# Nanobody designs against a barstar domain protein

The target is a barstar (barnase inhibitor) domain-containing protein from Ancylobacter.

Target sequence: MGAVCGIEKQRTASMTALIPDWTEVAAFFEPDGRLRDLYVLDAGPDGWQAVIDGLRALDPPAVFEIDGEPGLMPDRIEDVFAVWKRASPSLRWHAGNVVINLHFFRSDDIEFDIDPSDVCEPEDWQALGRFMLWLAGRAQRPVILTPENKPDDILLFCRGAGAAIEVNLTTED

Starting nanobody, numbered sequentially along its chain: QVQLVETGGGLVQPGGSLRLSCTASGFTSSNGLYTWYRQAPGKQRELVAVIQGPDGTTNYTDSVRGRFTISRDNTKNMVYLQMNSLKPEDTAVYYCNVLTATSWGQGTQVTVSS

Predicted starting complex, target first:
């Protein structure tokens, strides 16, 4: 039992941050040769459409790529997925210094990845955190951050539009 | 590029009110996410309020919930923070931000003197 709860009690009992402090999350971004994934869970066609409409409207704009070369993103998500018949579609954006890559792998979930080495200072985390809040709001779905290709190993999550980002403190509980 | 100008700060007694304003210029108003941060001396900048989406969904950190209200005026590219029941703990420089900003404005100082 010990004295483990002093600092945690003080933080959890009195203050809940919308984006957790950098010191709470920095370990998740220590480089280990692997990426980190963001998922918008169960977005479906409507969530996908909302997200790509938002990404299209950003300033600076997200860059749609076909086989790694800039191209024009179709208006409808169904037509974006149809690009796979002839080429490999992807999309890239920058949340400050953090490069965010969107992959059109599945029609149910939306998957992004990031390089953890891009998230090395508090401002990098704040930029990524704002993106996570934005995703949850656009899709009206939960957003999670996980180790590469481990969607069940949730490190951070936002439950949906208007929710704060939460740290997953334990897998046992 | 996005430019952010915060105004409306000042010195106020505990229990007082202030209304902060932020003008966002450039090409950011279409992304829909607007935020207010604050930075107290010796502390990291923290997000205190967010408004997002076409419906204007809001959230607040617990320390300001019920006392602060974020709002926006899309026709003027303005974001506001109404701060009521101010406490000495609210003393900080306040900054607005948006999803696509790559830099901060100068902020506006709020000082709550007991």
């Amino acid at each position: 039992m010990g004295a483990v709860c002093g600092i945690e009690k003080q933080r959890t009992a009195s203050m809940t941050a919308l984006i957790p402090d950098w010191t709470e999350v920095a370990a998740f971004f220590e480089p280990d040769g692997r990426l980190r994934d963001l998922y918008v869970l169960d977005a479906g066609p409507d969530g996908w459409q909302a997200v790509i409409d938002g990404l299209r409207a950003l300033d600076p704009p997200a860059v749609f790529e076909i086989d790694g070369e800039p191209g024009l993103m179709p208006d409808r998500i169904e037509d974006v997925f149809a690009v796979w018949k002839r080429a490999s579609p992807s999309l890239r954006w920058h949340a400050g210094n953090v490069v965010i890559n969107l992959h059109f792998f599945r029609s149910d979930d939306i998957e992004f990845d990031i390089d953890p080495s891009d998230v090395c200072e508090p401002e990098d985390w704040q930029a990524l955190g704002r993106f996570m809040l934005w995703l949850a709001g656009r899709a009206q779905r939960p957003v999670i951050l996980t180790p590469e290709n481990k969607p069940d190993d949730i490190l951070l999550f936002c439950r949906g539009a208007g929710a704060a980002i939460e740290v997953n403190l334990t897998t046992e509980d | 590029q996005v430019q952010l100008v915060e105004t409306g700060g000042g010195l106020v007694q505990p229990g007082g009110s202030l209304r902060l304003s932020c003008t966002a210029s450039g090409f950011t108003s279409s992304n829909g996410l607007y935020t207010w941060y604050r930075q107290a001396p010796g502390k990291q900048r923290e997000l205190v309020a967010v408004i997002q989406g076409p419906d204007g969904t809001t959230n607040y950190t617990d320390s300001v919930r019920g006392r602060f209200t974020i709002s926006r005026d899309n026709t003027k590219n303005m974001v506001y923070l109404q701060m009521n029941s101010l406490k000495p703990e609210d003393t900080a420089v306040y900054y607005c931000n948006v999803l696509t900003a790559t830099s901060w404005g100068q902020g506006t100082q709020v000082t709550v003197s007991s």

Every structure and effect described here comes from computational prediction, not from measurement.

## Design 1: L99R

Problem: What does L99R, in the binder's CDR3, do to the starting design?

Solution: The predicted effect is strongly negative. Leu99 lies against the target's Trp93, Arg130, Phe131 and Trp134, and with arginine no reliable complex emerges. A positive charge probably suits neither the aromatic rings nor Arg130. The starting sequence remains the working design.

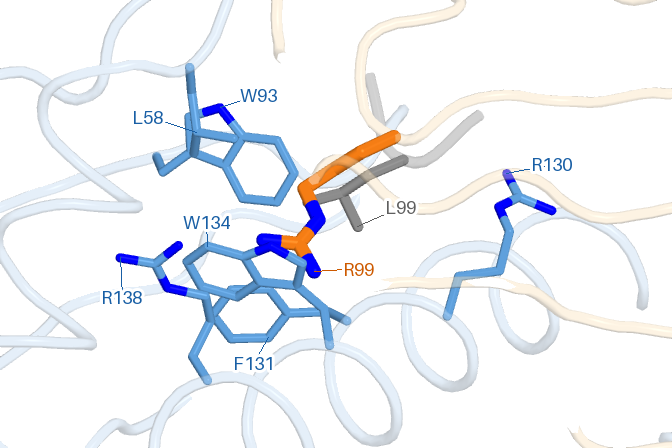
L99R laid onto the earlier pose, with the old side chain gray, the new one orange and target residues, including Trp93, Arg130 and Trp134, blue. In every panel, a dashed line is a polar contact in that particular model; the text follows the consensus of the predictions, so the two can differ.

## Design 2: N59D

Problem: How does the binder fare with N59D in CDR2?

Solution: It is expected to be a much weaker binder. Asn59 touches the target's Leu18 and Gly162 and hydrogen-bonds to the Gly162 backbone. Aspartate cannot donate a side-chain hydrogen bond, which may be why the variant cannot be placed with confidence. Asn59 stays.

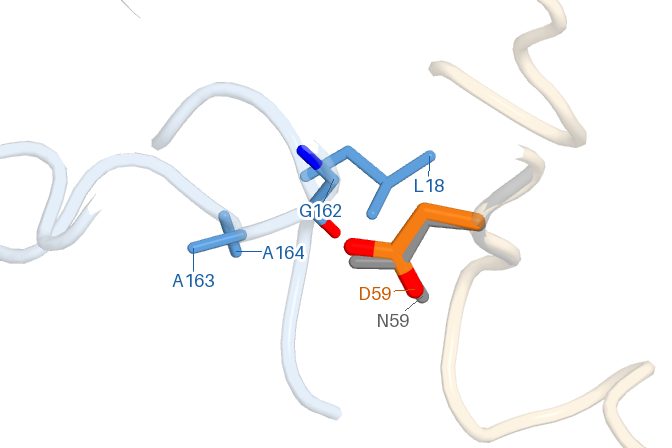
N59D laid onto the earlier pose, near target Leu18 and Gly162.

## Design 3: T35E

Problem: What follows from T35E in CDR1?

Solution: The design comes out far behind in the prediction and is dropped. Thr35 only grazes the target's Arg130. Glutamate could in principle pair with that arginine, but no dependable binding mode appears, perhaps because the longer, charged side chain has too little room.

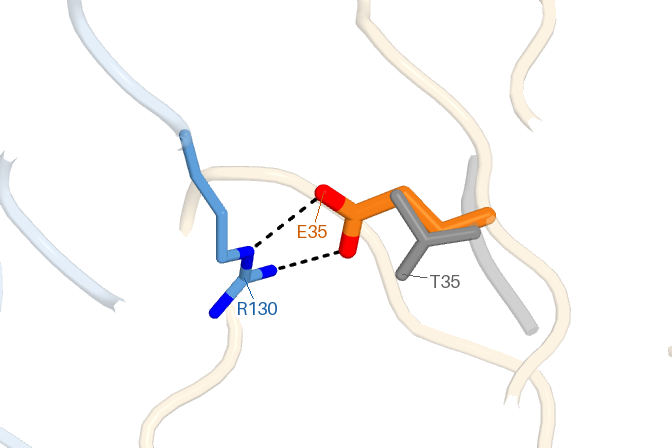
T35E beside target Arg130.

## Design 4: L99S

Problem: What happens when L99S puts a small polar residue in CDR3?

Solution: The predicted effect is large and negative, so Leu99 stays. The model no longer settles on a complex. Serine likely cannot cover the target's Trp93, Phe131 and Trp134 as leucine's hydrophobic branch does.

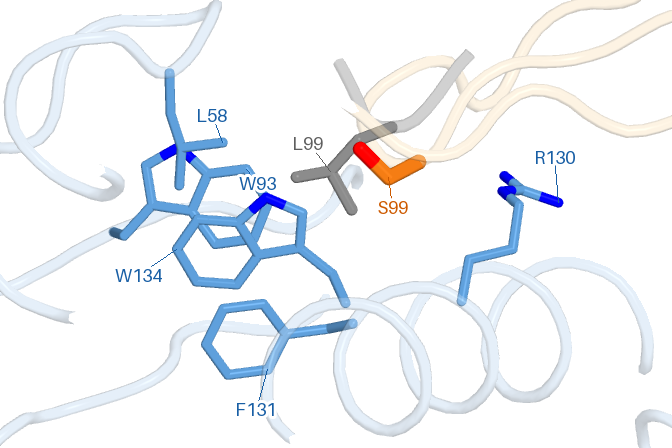
L99S among target Trp93, Arg130, Phe131 and Trp134.

## Design 5: T100M

Problem: Where does T100M, in CDR3, leave the design?

Solution: Far behind in the prediction, and it is discarded. Thr100 rests against the target's Leu58 and Asp59 and hydrogen-bonds to the Asp59 backbone. With methionine the binder's placement becomes uncertain, suggesting that a long side chain fits poorly here.

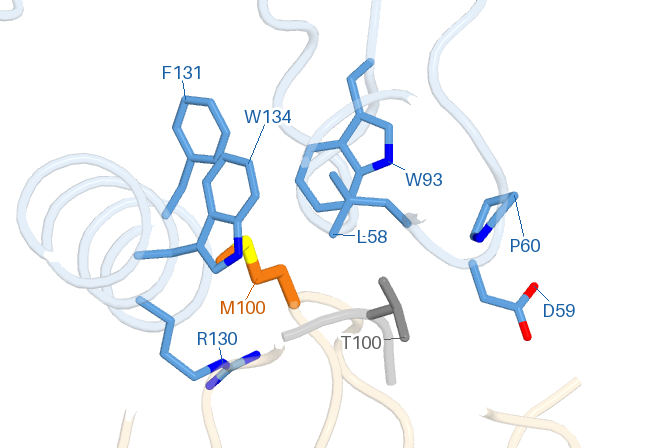
T100M near target Leu58, Asp59, Pro60 and Trp93.

## Design 6: T100D

Problem: What does T100D do at the same position?

Solution: This design is expected to be a stronger binder. Asp100 keeps threonine's contacts with the target's Leu58 and Asp59, including the backbone hydrogen bond, and the binder's Leu99 now reaches Leu58 too. That added packing may help, though the contacts do not explain why an acid is favored beside Asp59. T100D enters the working design.

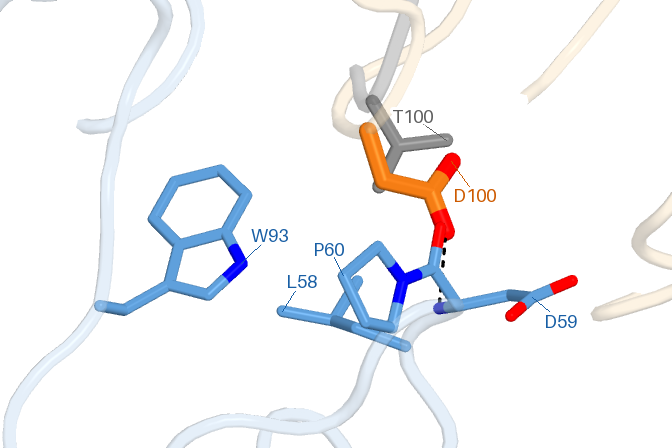
T100D near target Leu58, Asp59, Pro60 and Trp93.

## Design 7: V98L

Problem: How does V98L, adding one carbon in CDR3, compare with the working design?

Solution: It comes out behind in the prediction, and Val98 is kept. Both side chains merely brush the target's Arg130, so the contacts leave the loss unexplained.

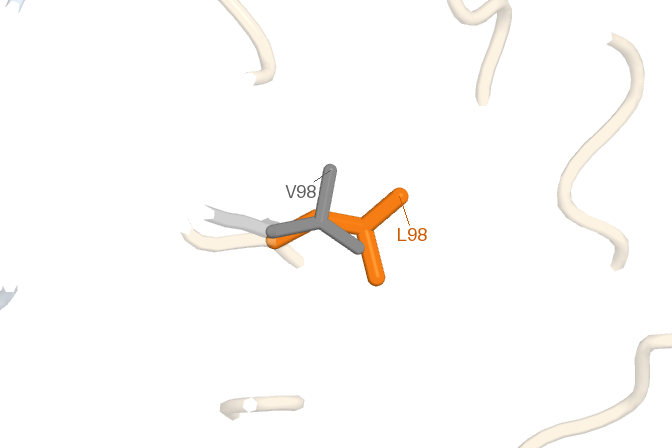
V98L, with no target residue close enough to be drawn.

## Design 8: V50M

Problem: What is the effect of V50M in CDR2?

Solution: The predicted effect is about neutral. Val50 touches the target's Leu18, whereas methionine also reaches Leu133 and Gly162, and the binder's Gln52 gains a hydrogen bond to the Gly162 backbone. There seems to be room for a longer hydrophobic residue, but the extra contacts bring no clear benefit. Val50 stays.

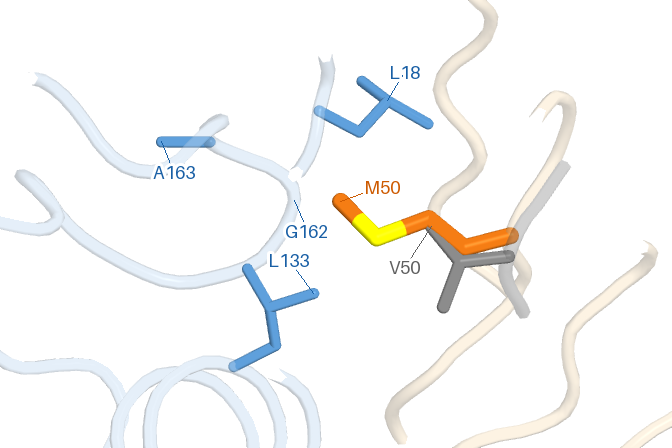
V50M with target Leu18, Leu133 and Gly162.

## Design 9: L99Q

Problem: What comes of placing an amide in CDR3 with L99Q?

Solution: A much weaker binder is expected. In the working design, Leu99 nestles among the target's Leu58, Trp93, Arg130, Phe131 and Trp134, while glutamine yields no trustworthy complex. Charged, small and mid-sized polar replacements all fare badly, which points to a need for hydrophobic packing. Leu99 is retained.

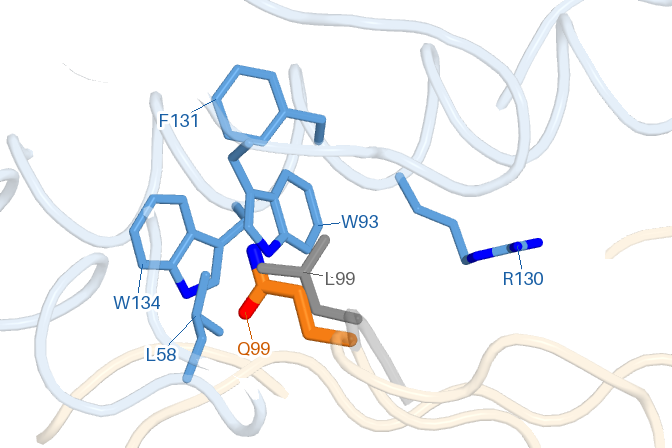
L99Q laid onto the earlier pose, among target Trp93, Phe131 and Trp134.

## Design 10: D100Y

Problem: How does the design respond to D100Y, an aromatic ring in CDR3?

Solution: It falls far behind in the prediction, so Asp100 stays. Aspartate sits against the target's Leu58 and Asp59, but the tyrosine variant finds no well-defined position. As with methionine, bulk is the likely trouble.

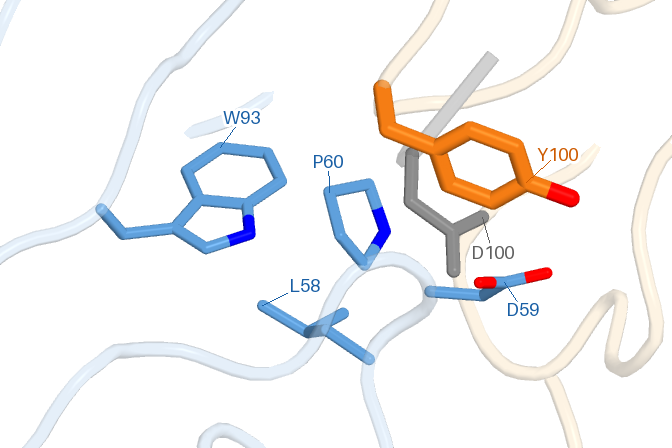
D100Y near target Leu58, Asp59, Pro60 and Trp93.

## Design 11: N31S

Problem: What does N31S do in CDR1?

Solution: The design comes out about level in the prediction. In the working design, Asn31 only skims the target's Trp134 and Arg138. Ser31 hydrogen-bonds to Trp134 through its own backbone, while the binder's Leu99 loses touch with target Leu58. These shifts may offset each other, and the change is not kept.

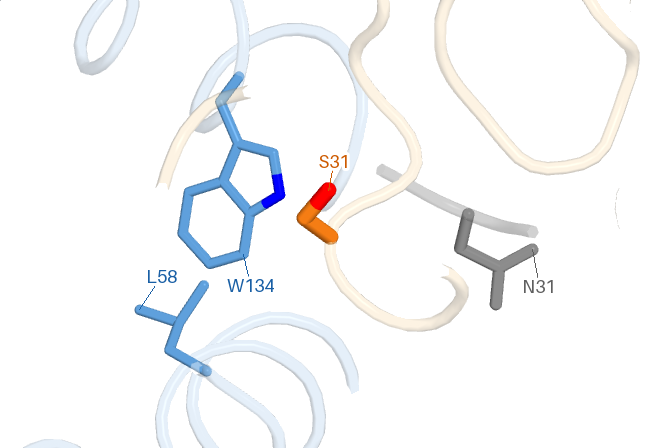
N31S, with the old binder laid onto the new pose, near target Leu58 and Trp134.

## Design 12: N31D

Problem: What about N31D at the same site?

Solution: The predicted effect is positive. Where asparagine makes only glancing contact, Asp31 forms a salt bridge with the target's Arg138. The two residues are similar in size and neutral serine gives no gain, so the negative charge is probably responsible. N31D joins T100D in the working design.

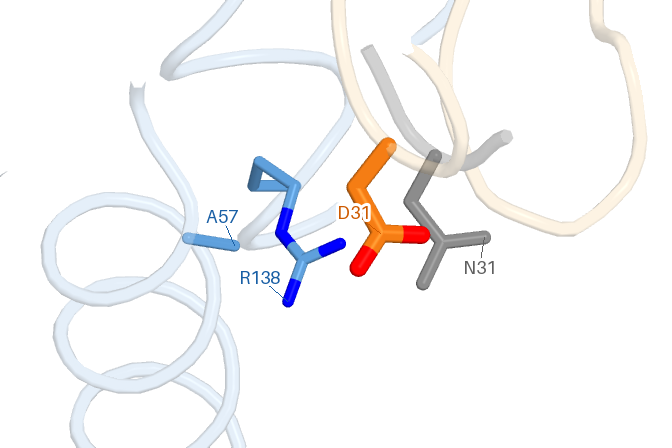
N31D with target Ala57 and Arg138.

## Design 13: D100A

Problem: What happens when D100A leaves a methyl group at this CDR3 position?

Solution: Predicted binding is about unchanged. Ala100 lightly touches the target's Asp59, Pro60 and Trp93, without aspartate's close packing or its hydrogen bond to the Asp59 backbone. Neither that bond nor the charge therefore seems essential. A compact side chain without threonine's branch near the backbone may be what matters. Asp100 is carried forward.

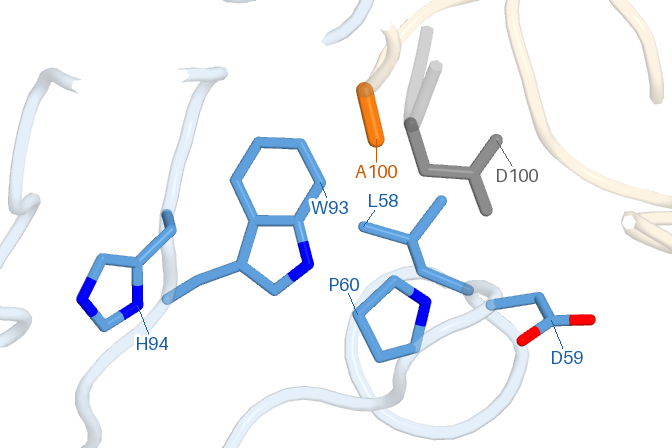
D100A near target Leu58, Asp59, Pro60 and Trp93.

## Design 14: F27L

Problem: How does F27L in CDR1 affect the binder?

Solution: It is expected to be a weaker binder, and Phe27 stays. Phenylalanine makes a faint contact with the target's Asp59, and leucine makes no consistent contact. So small a difference hardly explains the result, although the ring may also help shape CDR1.

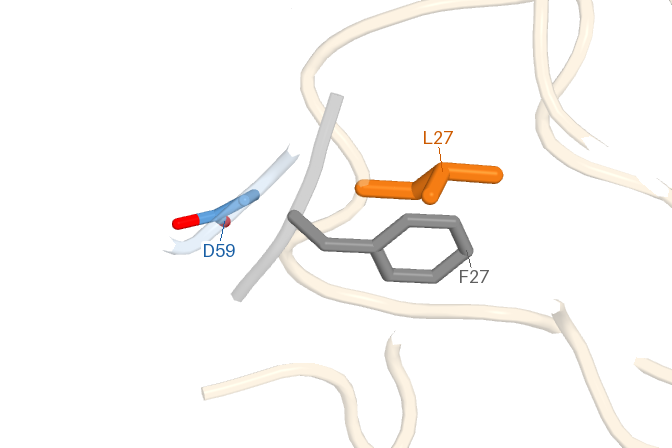
F27L near target Asp59.

## Design 15: V50N

Problem: What results from V50N, a polar residue in CDR2?

Solution: The predicted effect is sharply negative. Val50 now makes only light contact with the target's Leu18, yet asparagine leaves the model without a convincing complex. Since methionine is tolerated, the likely cost is burying an amide in nonpolar surroundings. The working design keeps valine.

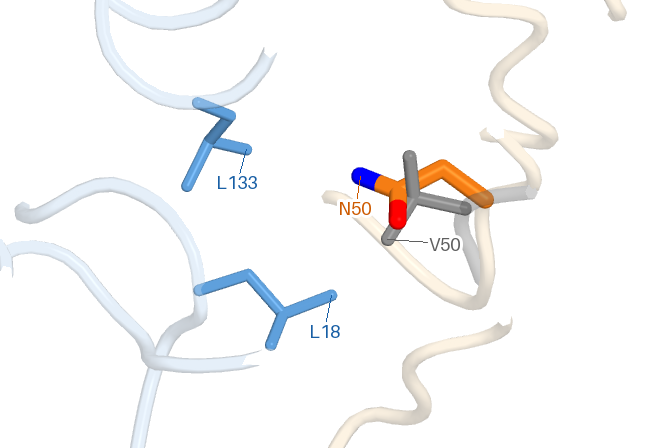
V50N laid onto the earlier pose, near target Leu18 and Leu133.

## Design 16: N59D

Problem: How does N59D fare in a binder that now carries Asp31 and Asp100?

Solution: It comes out behind in the prediction, though by less than before. Asp59 of the binder lies against the target's Leu18 and Gly162 but lacks asparagine's hydrogen bond to the Gly162 backbone. The binder's Leu33 also loses contact with target Leu133. This supports the idea that position 59 needs a hydrogen-bond donor, and Asn59 stays.

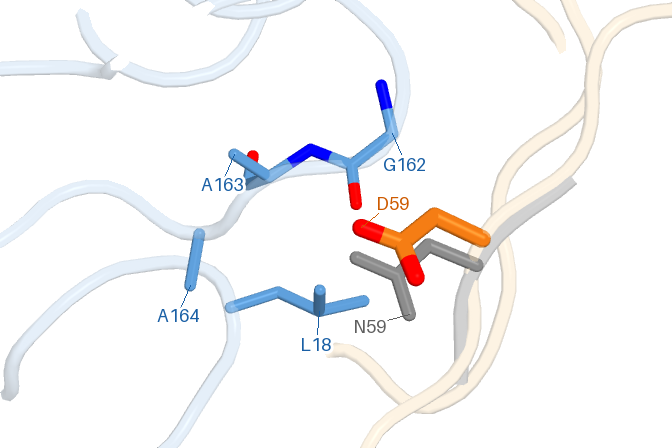
N59D with target Leu18, Gly162, Ala163 and Ala164.

## Design 17: Q52T

Problem: What does the shorter side chain of Q52T do in CDR2?

Solution: The prediction is roughly a tie. Gln52 hydrogen-bonds to the backbone of the target's Leu133, while threonine only brushes Leu133, Trp134, Gly137 and Gly162. A new contact between the binder's Thr57 and target Ala161 may compensate, or the bond may matter little. Gln52 is kept.

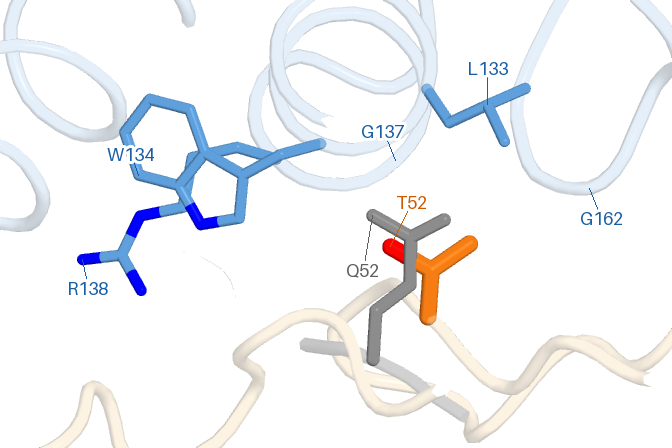
Q52T near target Leu133, Trp134, Gly137 and Gly162.

## Design 18: N97L

Problem: What is the effect of N97L at the start of CDR3?

Solution: The design comes out ahead in the prediction. Asn97 scarcely reaches the target's Arg130, whereas Leu97 packs against it, plausibly along the nonpolar stretch of the arginine side chain. The gain comes even though the binder's Tyr37 loses its packing against target Gln126. N97L enters the working design.

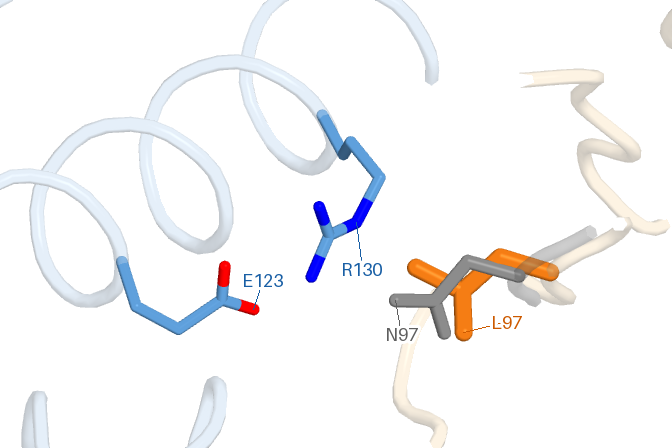
N97L with target Glu123 and Arg130.

## N31D, N97L and T100D together

The best design overall carries these three changes and is expected to be a much stronger binder than the starting nanobody. Its interface is predicted with confidence.

Final sequence: QVQLVETGGGLVQPGGSLRLSCTASGFTSSDGLYTWYRQAPGKQRELVAVIQGPDGTTNYTDSVRGRFTISRDNTKNMVYLQMNSLKPEDTAVYYCLVLDATSWGQGTQVTVSS

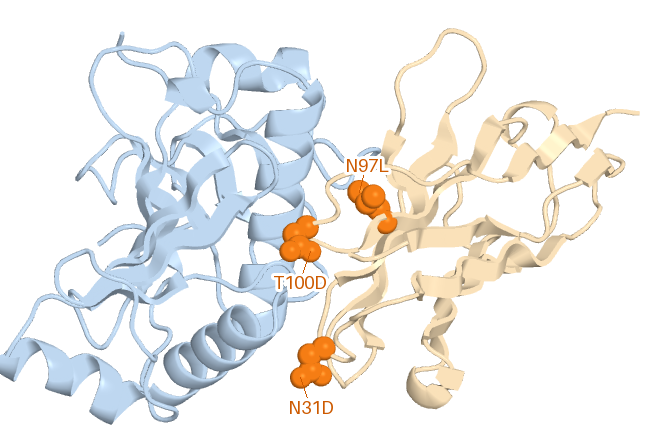
The whole final complex, with the target pale blue, the binder pale orange and the side chains from N31D, N97L and T100D as orange spheres.

## What this target wants from a binder

The predictions favor a hydrophobic center. The binder's Leu99 sits against the target's Trp93, Arg130, Phe131 and Trp134, supported by binder Leu97 on Arg130 and binder Leu33 on target Leu133 and Trp134. Binder position 50, facing target Leu18, does about equally well with valine or methionine.

Around that center, they favor aspartate at binder position 31 to pair with target Arg138, and asparagine at 59 to hydrogen-bond to the backbone of target Gly162. Position 100, beside target Asp59, is best kept compact, as aspartate or alanine, while 52 accepts glutamine or threonine. The framework also takes part, although no change tests it: the binder's Tyr37 meets target Gln126 and Arg130, its Leu47 meets Leu18 and Ile19, its Thr61 and Asp62 meet Thr16, and its Trp104 meets Glu123.

In the binder, the predictions argue most strongly against polar or charged residues at 99, asparagine at 50, bulky residues at 100 and glutamate at 35. They also disfavor aspartate at 59, and leucine in place of Phe27 or Val98.